# Reading the interface of a TrmB minibinder

Target, a TrmB N-terminal domain-containing transcription regulator from Heimdallarchaeum (possibly one domain of it): MPIDRCFTKLPEVVKQGKRCDIFECLFGMKPIQVRIYFYSLKKPRHIIEIASFINRDRTTALRLTNDLIKKGLIKKTAKKLEKGGIKYSYSGVSEKKAKKMLLETLREMEHALNNFIELNWLKLEEEIEEELNEEIIF

Starting minibinder, 76 residues: SSSKLKKELSDLIFETKKKIKKVLKSKEMGKEEKKEEIKKILMEGLEKAFDIAMKNPEKAEEVFMVFFRAFFSMFS

The predicted pose of the binder on its target:
């Protein structure tokens, strides 16, 4: 979904109390993947930990996490075990990089945000004026 | 904890709305300047929402959803 269309739909979605695709627009990821990213940002995680955290089986957790790796949001690190074999840990990319991506997404939405504020400007001013009058009366 | 999360998010929403209301009440700003300041306040609020989500990964998407709902509710 184009980012500007996401902002156009948000006011109506908010009024109806529905979930919206804002996370996909802002982060390029599903809501459950937002949880995986932040969980792995806190410290490196094994896939079994991720699976337990999102309450899904290992195969599902791996699929969702690999999609985040493909999107550049999670880094996979291998550790060679003493007994042989490889243990993988998953880490969310740095907080600075993720915040930069969020802010760049919002900048791409700038025209949609300007249009939204402009279209609703009079309602904002009326609501503030009503609040001031109520405070004065009381 | 869940109580701490709710308080931090509520405080963020309250402060964000307060800043926007102060901008709207300003007699010294023109409309275009007010629009730019509101966008700046939103972006600053989202950075703080990110920090709250970092502390509460299991509720991360809810943090952003609740913050955006509060922001957009001012325009409805």
């Amino acid at each position: 979904m184009p980012i500007d269309r996401c902002f156009t739909k948000l006011p109506e979605v908010v009024k109806q109390g529905k979930r919206c695709d804002i996370f996909e627009c802002l982060f390029g990821m599903k809501p459950i993947q937002v949880r995986i990213y932040f969980y792995s940002l806190k410290k490196p995680r094994h896939i079994i930990e991720i699976a337990s955290f999102i309450n899904r089986d290992r195969t599902t957790a791996l699929r969702l996490t690999n999609d985040l790796i493909k999107k550049g949001l999670i880094k996979k690190t291998a550790k060679k075990l003493e007994k042989g074999g490889i243990k993988y840990s998953y880490s969310g990319v740095s907080e600075k990089k993720a915040k930069k991506m969020l802010l760049e997404t919002l900048r791409e939405m700038e025209h949609a945000l300007n249009n939204f504020i402009e279209l609703n400007w009079l309602k904002l001013e009326e609501e503030i004026e009503e609040e001031l009058n109520e405070e004065i009366i009381f | 904890s869940s109580s701490k999360l709710k308080k931090e998010l509520s405080d963020l929403i309250f402060e964000t709305k307060k800043k926007i209301k102060k901008v709207l009440k300003s007699k010294e700003m023109g409309k275009e300047e007010k629009k730019e300041e509101i966008k700046k306040i939103l972006m600053e609020g989202l950075e703080k929402a990110f920090d709250i989500a970092m502390k509460n990964p299991e509720k991360a998407e809810e943090v952003f959803m609740v913050f955006f709902r509060a922001f957009f509710s001012m325009f409805s």

The target site is mostly helical and mixes nonpolar residues, such as Phe38, Leu106 and Trp121, with charged ones, such as Arg19, Lys99 and Glu110. Every structure here is a prediction, and every binding outcome is inferred from those structures without any measurement. All substitutions are in the binder.

## 1. K35F and M43E

Q: What do K35F and M43E, both in helix 2, do for the starting design?

A: Computed binding goes up, and this design becomes the running best. The starting binder has no reliable placement on the target. Now Phe35 lies against target Ile117, Glu118 and Trp121, while Glu43 meets target Leu103. An aromatic ring plausibly suits the nonpolar surface around the tryptophan, though neither substitution is tested alone.

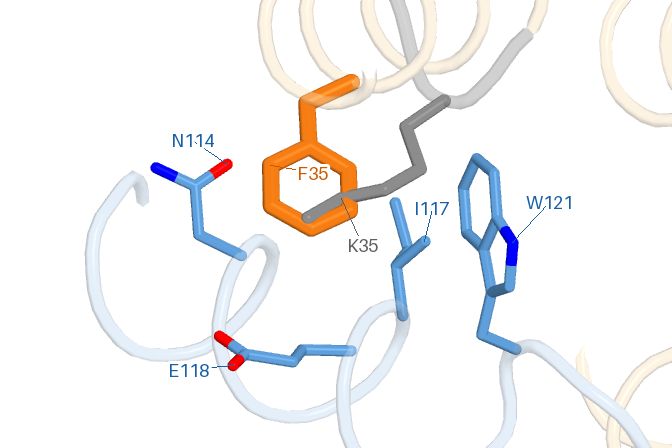
K35F is shown with the old side chain in gray, the new in orange, and target Ile117, Glu118 and Trp121 in blue. These views use one predicted model apiece and draw its polar contacts as dashes; the text counts only contacts that most of the models share.

## 2. E47R and F50D

Q: How does the running best respond to E47R and F50D in helix 2?

A: The design is far inferior by the score and is dropped. Glu47 only grazes target Lys99 and Leu103, but Phe50 nestles among target Tyr37, Phe38, Leu41, Glu95, Ala98 and Lys99. With both replaced, the binder cannot be placed reliably. A carboxylate in that largely nonpolar pocket is the likelier cause.

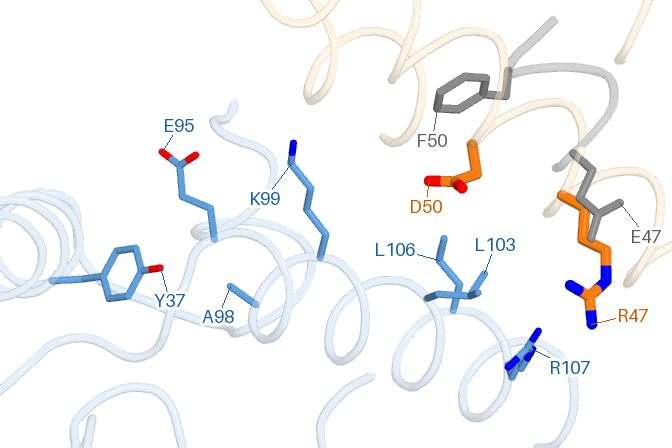
F50D and E47R appear with target Tyr37, Glu95, Lys99 and Leu103.

## 3. F50V

Q: What follows from F50V alone?

A: Computed binding goes down, so Phe50 stays. Of the ring's partners, valine retains only target Phe38 and Lys99. It is nonpolar too, but seems too small to fill the pocket.

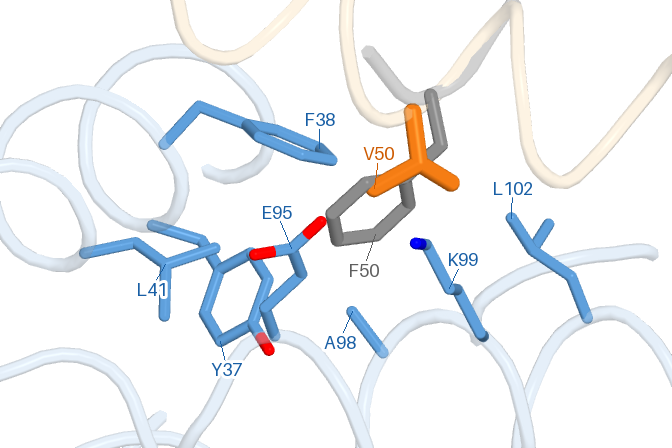
F50V is drawn among target Tyr37, Phe38, Leu41 and Lys99.

## 4. M54V and E61D

Q: M54V in helix 2 and E61D in helix 3 both shorten a side chain. With what result?

A: The design is superior by the score and becomes the running best. Val54 keeps methionine's contact with target Phe38 but not those with Leu41 and Glu95. Asp61 preserves the salt bridges to target Arg19 and Arg35, stays against Pro31, and trades Phe23 for Val34. Shorter side chains may fit more comfortably, but their contributions cannot be separated.

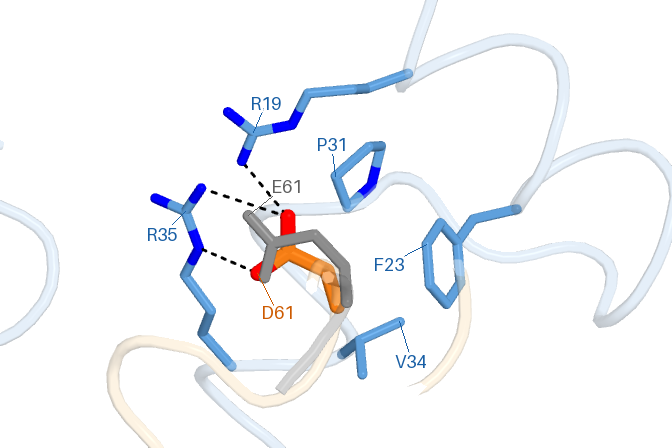
E61D appears with target Arg19, Pro31, Val34 and Arg35.

## 5. K21R

Q: What does K21R in helix 1 do?

A: Computed binding is about the same, and Lys21 stays. Lysine skims target Glu125, Ile128 and Glu129, whereas arginine rests against the first two and forms a salt bridge with Glu125. Binder Lys39 also comes near target Arg107, and that repulsion may offset any gain.

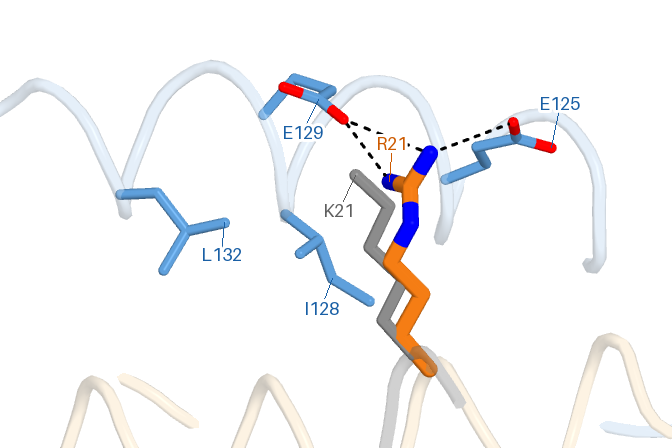
K21R is shown beside target Glu125, Ile128 and Glu129.

## 6. A60K and M65T

Q: How does a design with A60K and M65T in helix 3 fare?

A: Computed binding goes down sharply, and neither substitution is kept. In the running best, Ala60 touches target Phe38 and Met65 touches target Arg19. The new design yields no dependable complex. A long, charged lysine may not fit alanine's space, although threonine could also contribute.

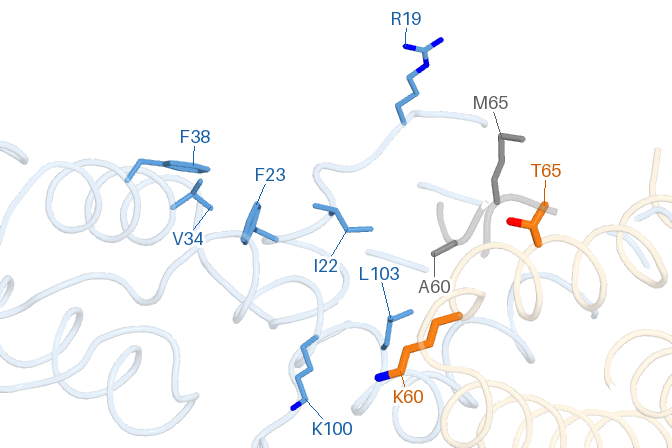
M65T and A60K appear with target Arg19, Val34 and Phe38.

## 7. F64D

Q: What is the effect of F64D in helix 3?

A: It is inferior by the score, so Phe64 remains. The ring contacts target Phe23, Phe38 and Leu102. Aspartate instead hydrogen-bonds to the backbone of target Ile22 and Phe23, close to the like charge of Asp21. Those bonds apparently cannot repay the repulsion and lost nonpolar contact.

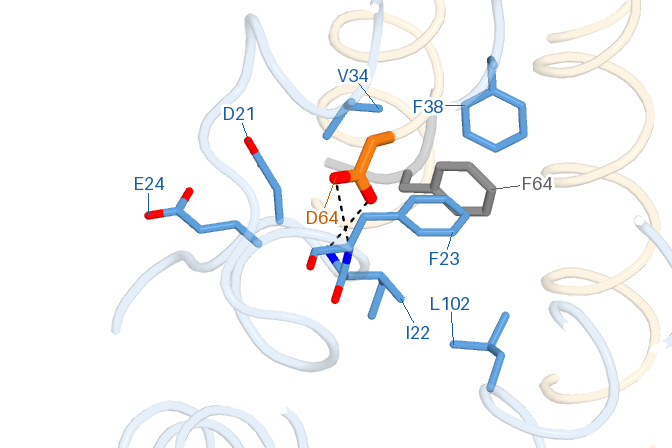
F64D is drawn with target Asp21, Ile22, Phe23 and Phe38.

## 8. E62F and R69F

Q: What if E62F and R69F put aromatic rings on helix 3?

A: The design is about level by the score and is not kept. Glu62 forms a salt bridge with target Arg19 and touches Phe138, whereas Phe62 finds no lasting partner. Phe69 meets target Val14, as arginine does. The two substitutions may cancel, or both may matter little.

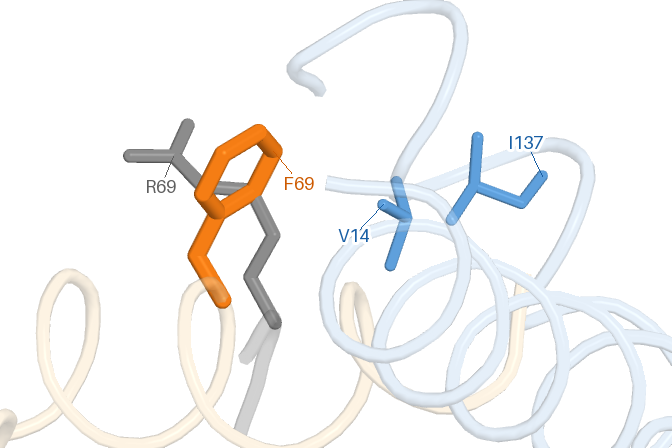
R69F is shown with target Val14 and Ile137.

## 9. R69M

Q: How does R69M perform on its own?

A: Computed binding goes up, giving a new running best. Arginine lies against target Val14, while methionine only brushes Val14, Lys18 and Arg19. The binder shifts, bringing its Leu24 and Lys25 onto target Ile128. Removing a positive charge near basic target residues may help, as may the repositioning.

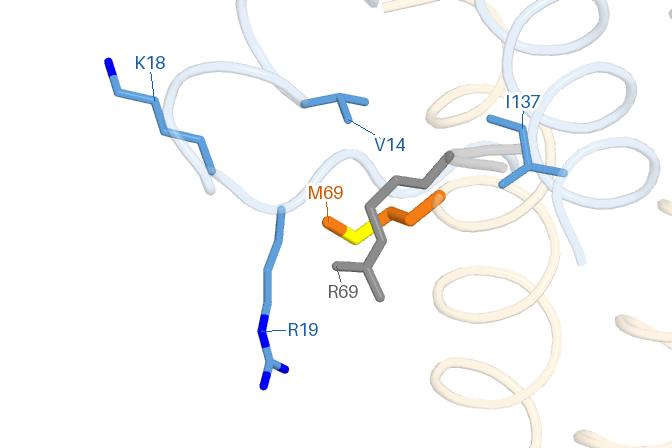
R69M appears with target Val14, Lys18 and Arg19.

## 10. K39F

Q: What comes of K39F in helix 2?

A: Superior by the score, this design takes over as the running best. Lysine makes a salt bridge to target Glu110, hydrogen-bonds to Asn114 and touches Leu113. Phenylalanine gives up the polar bonds and spreads across target Leu106, Arg107, Glu110 and Leu113. Covering the leucines, with no positive charge near target Arg107, seems to be worth more.

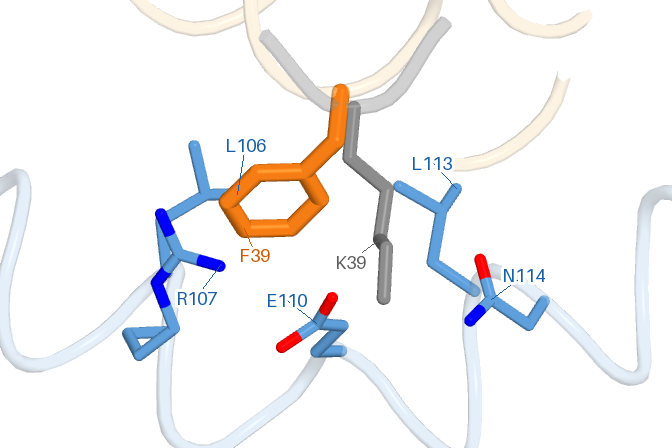
K39F is drawn with target Leu106, Arg107, Glu110 and Leu113.

## 11. E36K and E62L

Q: Where do E36K in helix 2 and E62L in helix 3 lead?

A: Computed binding hardly moves, and the running best stands. Glu36 sits near the like charge of target Glu110, but Lys36 gains no stable contact in its place. Neither Glu62 nor Leu62 engages the target steadily now, so both positions look peripheral.

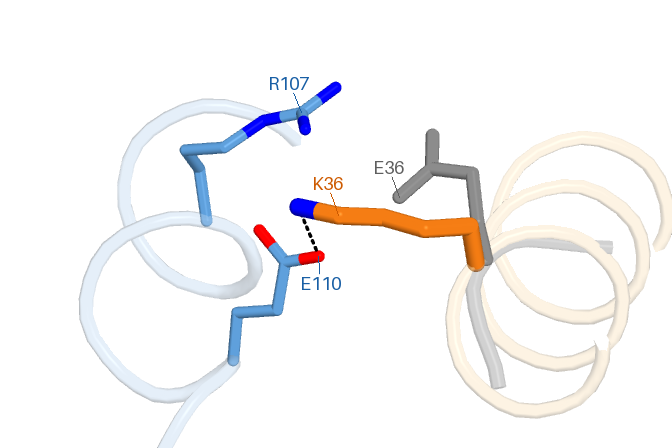
E36K is shown with target Arg107 and Glu110.

## 12. M65Y and F75Q

Q: What happens with M65Y and F75Q in helix 3?

A: Computed binding goes down, and both are discarded. Tyr65 keeps methionine's contact with target Arg19. Phe75 lies against target Phe116, Ile117, Asn120 and Leu124, none of which glutamine holds. The binder shifts, and its Lys31 and Lys34 leave target Trp121. Losing the ring at position 75 is the more probable cause.

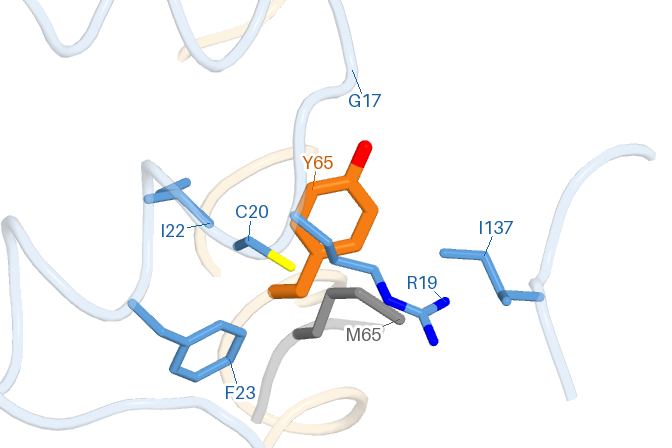
M65Y appears with target Arg19, Ile22 and Phe23.

## 13. L24Y and F71K

Q: How does L24Y in helix 1 combine with F71K in helix 3?

A: The result is far inferior by the score and is set aside. Leu24 contacts target Trp121 and Ile128, whereas Tyr24 meets target Leu122 in a shifted complex. Lys71 loses phenylalanine's hold on target Leu113. Either the added bulk or the added charge could disturb these nonpolar contacts.

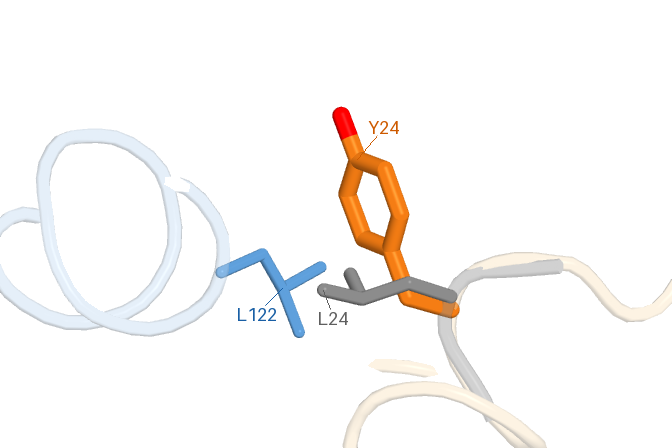
L24Y is shown with target Leu122, the old binder overlaid on the new pose.

## 14. K21H and A60V

Q: What do K21H in helix 1 and A60V in helix 3 bring?

A: Computed binding goes down steeply, leaving the running best unchanged. Lys21 now grazes target Glu131, while histidine reaches target Ile128, Glu129 and Leu132. Val60 adds target Val34 and Arg35 to alanine's contact with Phe38. However, binder Phe50 loses target Tyr37 and binder Asp61 loses target Pro31, so valine may be wedging the surfaces apart.

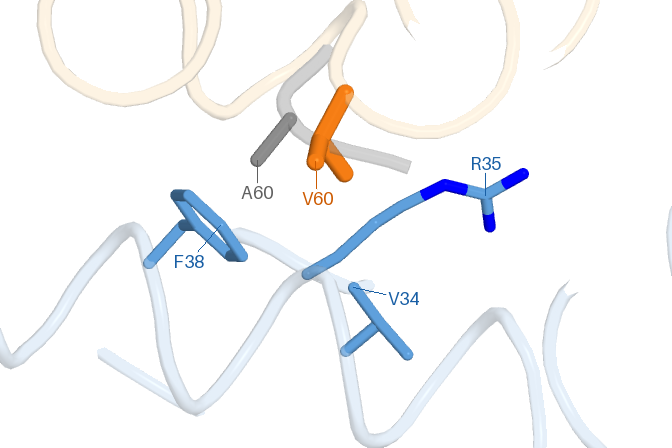
A60V is drawn with target Val34, Arg35 and Phe38.

## 15. A53L and F75L

Q: A53L in helix 2 and F75L in helix 3 both introduce leucine. How does the design compare?

A: By the score it is far inferior, and it is not retained. Ala53 touches target Phe38 and Phe75 covers the patch around target Phe116, but the new design has no trustworthy placement. Leucine may be too large at the first position, too small at the second, or both.

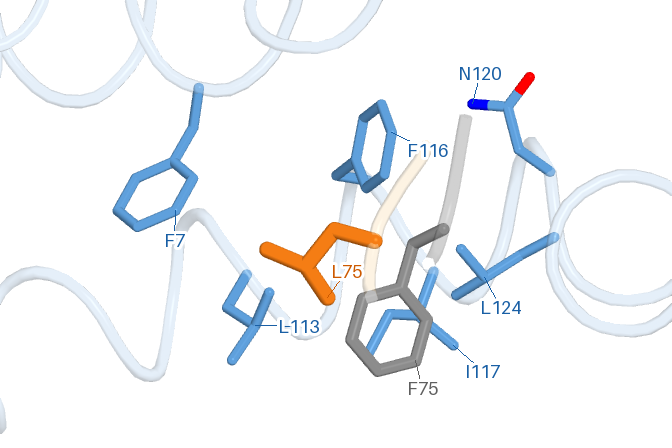
F75L appears with target Phe116, Ile117, Asn120 and Leu124.

## 16. E47L

Q: How does E47L in helix 2 fare?

A: Computed binding holds roughly steady, and Glu47 stays. Glutamate already leans on target Leu103, and leucine adds target Lys99 without evident benefit. The acidic group appears dispensable here.

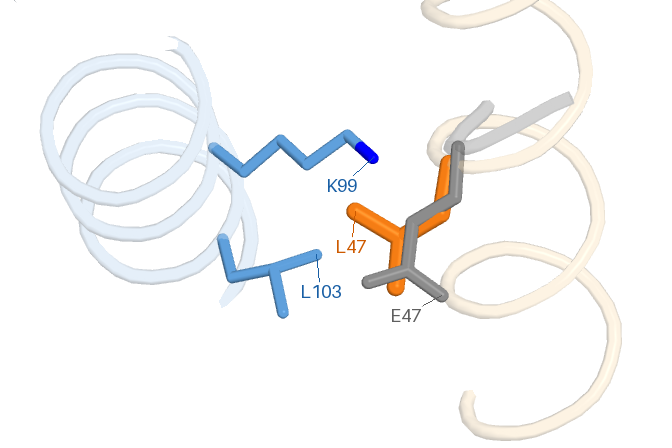
E47L is shown beside target Lys99 and Leu103.

## 17. L24I and A60K

Q: What results from L24I in helix 1 with A60K in helix 3?

A: Computed binding goes far down, so neither is carried forward. Leu24's contacts with target Trp121 and Ile128, and Ala60's with target Phe38, give way to an uncertain arrangement. Design 6 shares both Lys60 and this outcome, which points toward the lysine without clearing isoleucine.

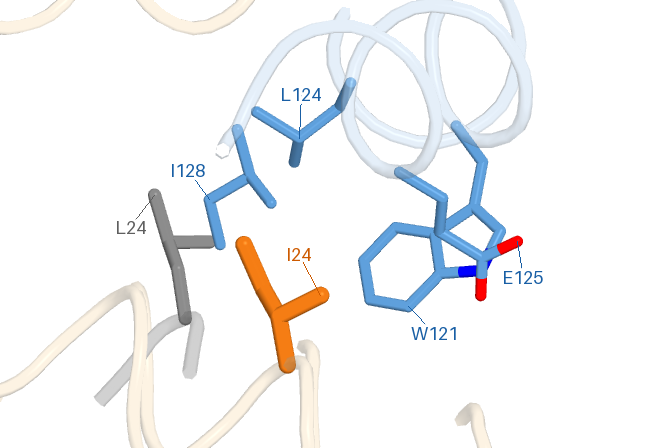
L24I is drawn with target Trp121, Leu124 and Ile128.

## 18. E43S and A60I

Q: What about E43S in helix 2 with A60I in helix 3?

A: This design is far inferior by the score, and the running best stands. Glu43 contacts target Leu103 and forms a salt bridge with Arg107, while serine merely skims target Leu103 and Leu106. Ile60 reaches target Val34 as well as Phe38, and binder Phe50 again loses target Tyr37. Crowding and the lost salt bridge could both matter.

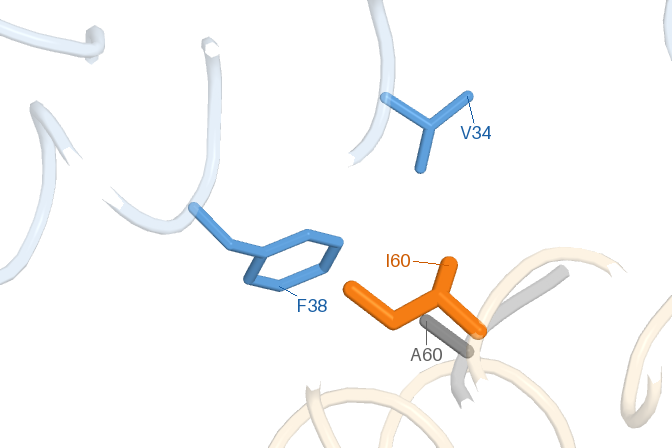
A60I appears with target Val34 and Phe38.

## 19. D51R and P57R

Q: What is the outcome of D51R in helix 2 and P57R in the following loop?

A: Computed binding goes down heavily, and both are rejected. Asp51 pairs with target Lys99, though it also lies near Glu95, and Pro57 rests against target Phe38, Tyr39 and Lys42. With the arginines, no convincing complex emerges. They may repel those lysines, and losing proline may loosen the loop.

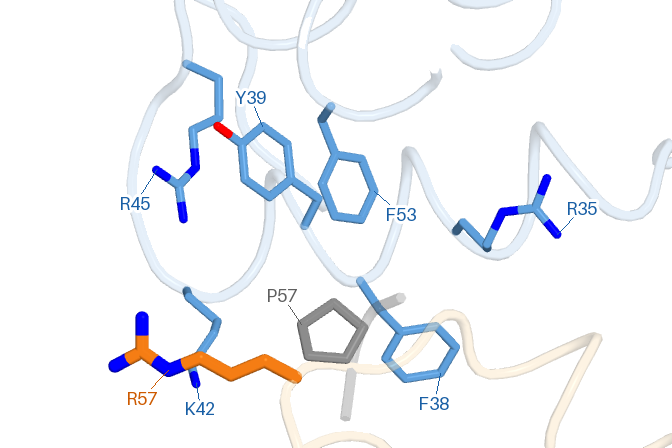
P57R is overlaid on the earlier design's pose, with target Phe38, Tyr39 and Lys42.

## The overall best design

Design 10 is the overall best, far superior to the start by the score and with a confidently predicted interface. It carries K35F, K39F, M43E, M54V, E61D and R69M.

Final sequence: SSSKLKKELSDLIFETKKKIKKVLKSKEMGKEEKFEEIFKILEEGLEKAFDIAVKNPEKADEVFMVFFMAFFSMFS

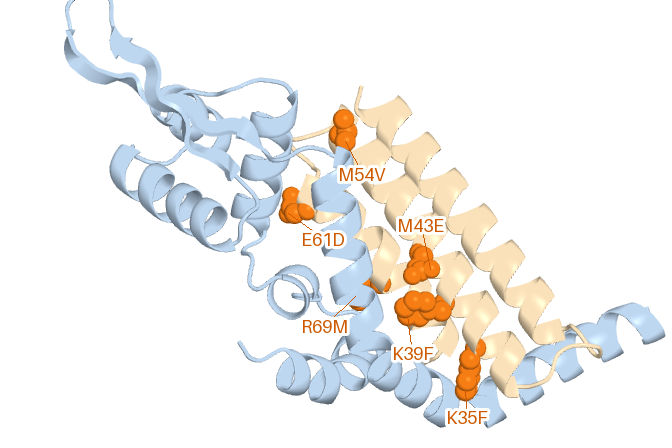
The whole complex shows the target in pale blue and the binder in pale orange, with substituted side chains as orange spheres.

## What this target wants

The predictions favor phenylalanines along the target's nonpolar patches. Single substitutions support binder Phe39 against target Leu106 and Leu113, and binder Phe50 and Phe64 around target Phe38. Paired substitutions suggest the same for binder Phe35, Phe71 and Phe75, along the target stretch from Leu113 to Leu124.

Close to target Phe38, they favor compact binder residues: Ala53, Val54, Pro57 and especially Ala60, although none is tested alone. Acidic binder residues appear to suit positions 43, 51 and 61, opposite the target's arginines and lysine, while methionine is preferred to arginine at binder position 69.

The predictions argue against shrinking or charging the aromatic anchors, enlarging binder Ala60, or placing positive charge beside the target's basic residues. The changes tried at binder positions 36, 47 and 62 offer no computed gain.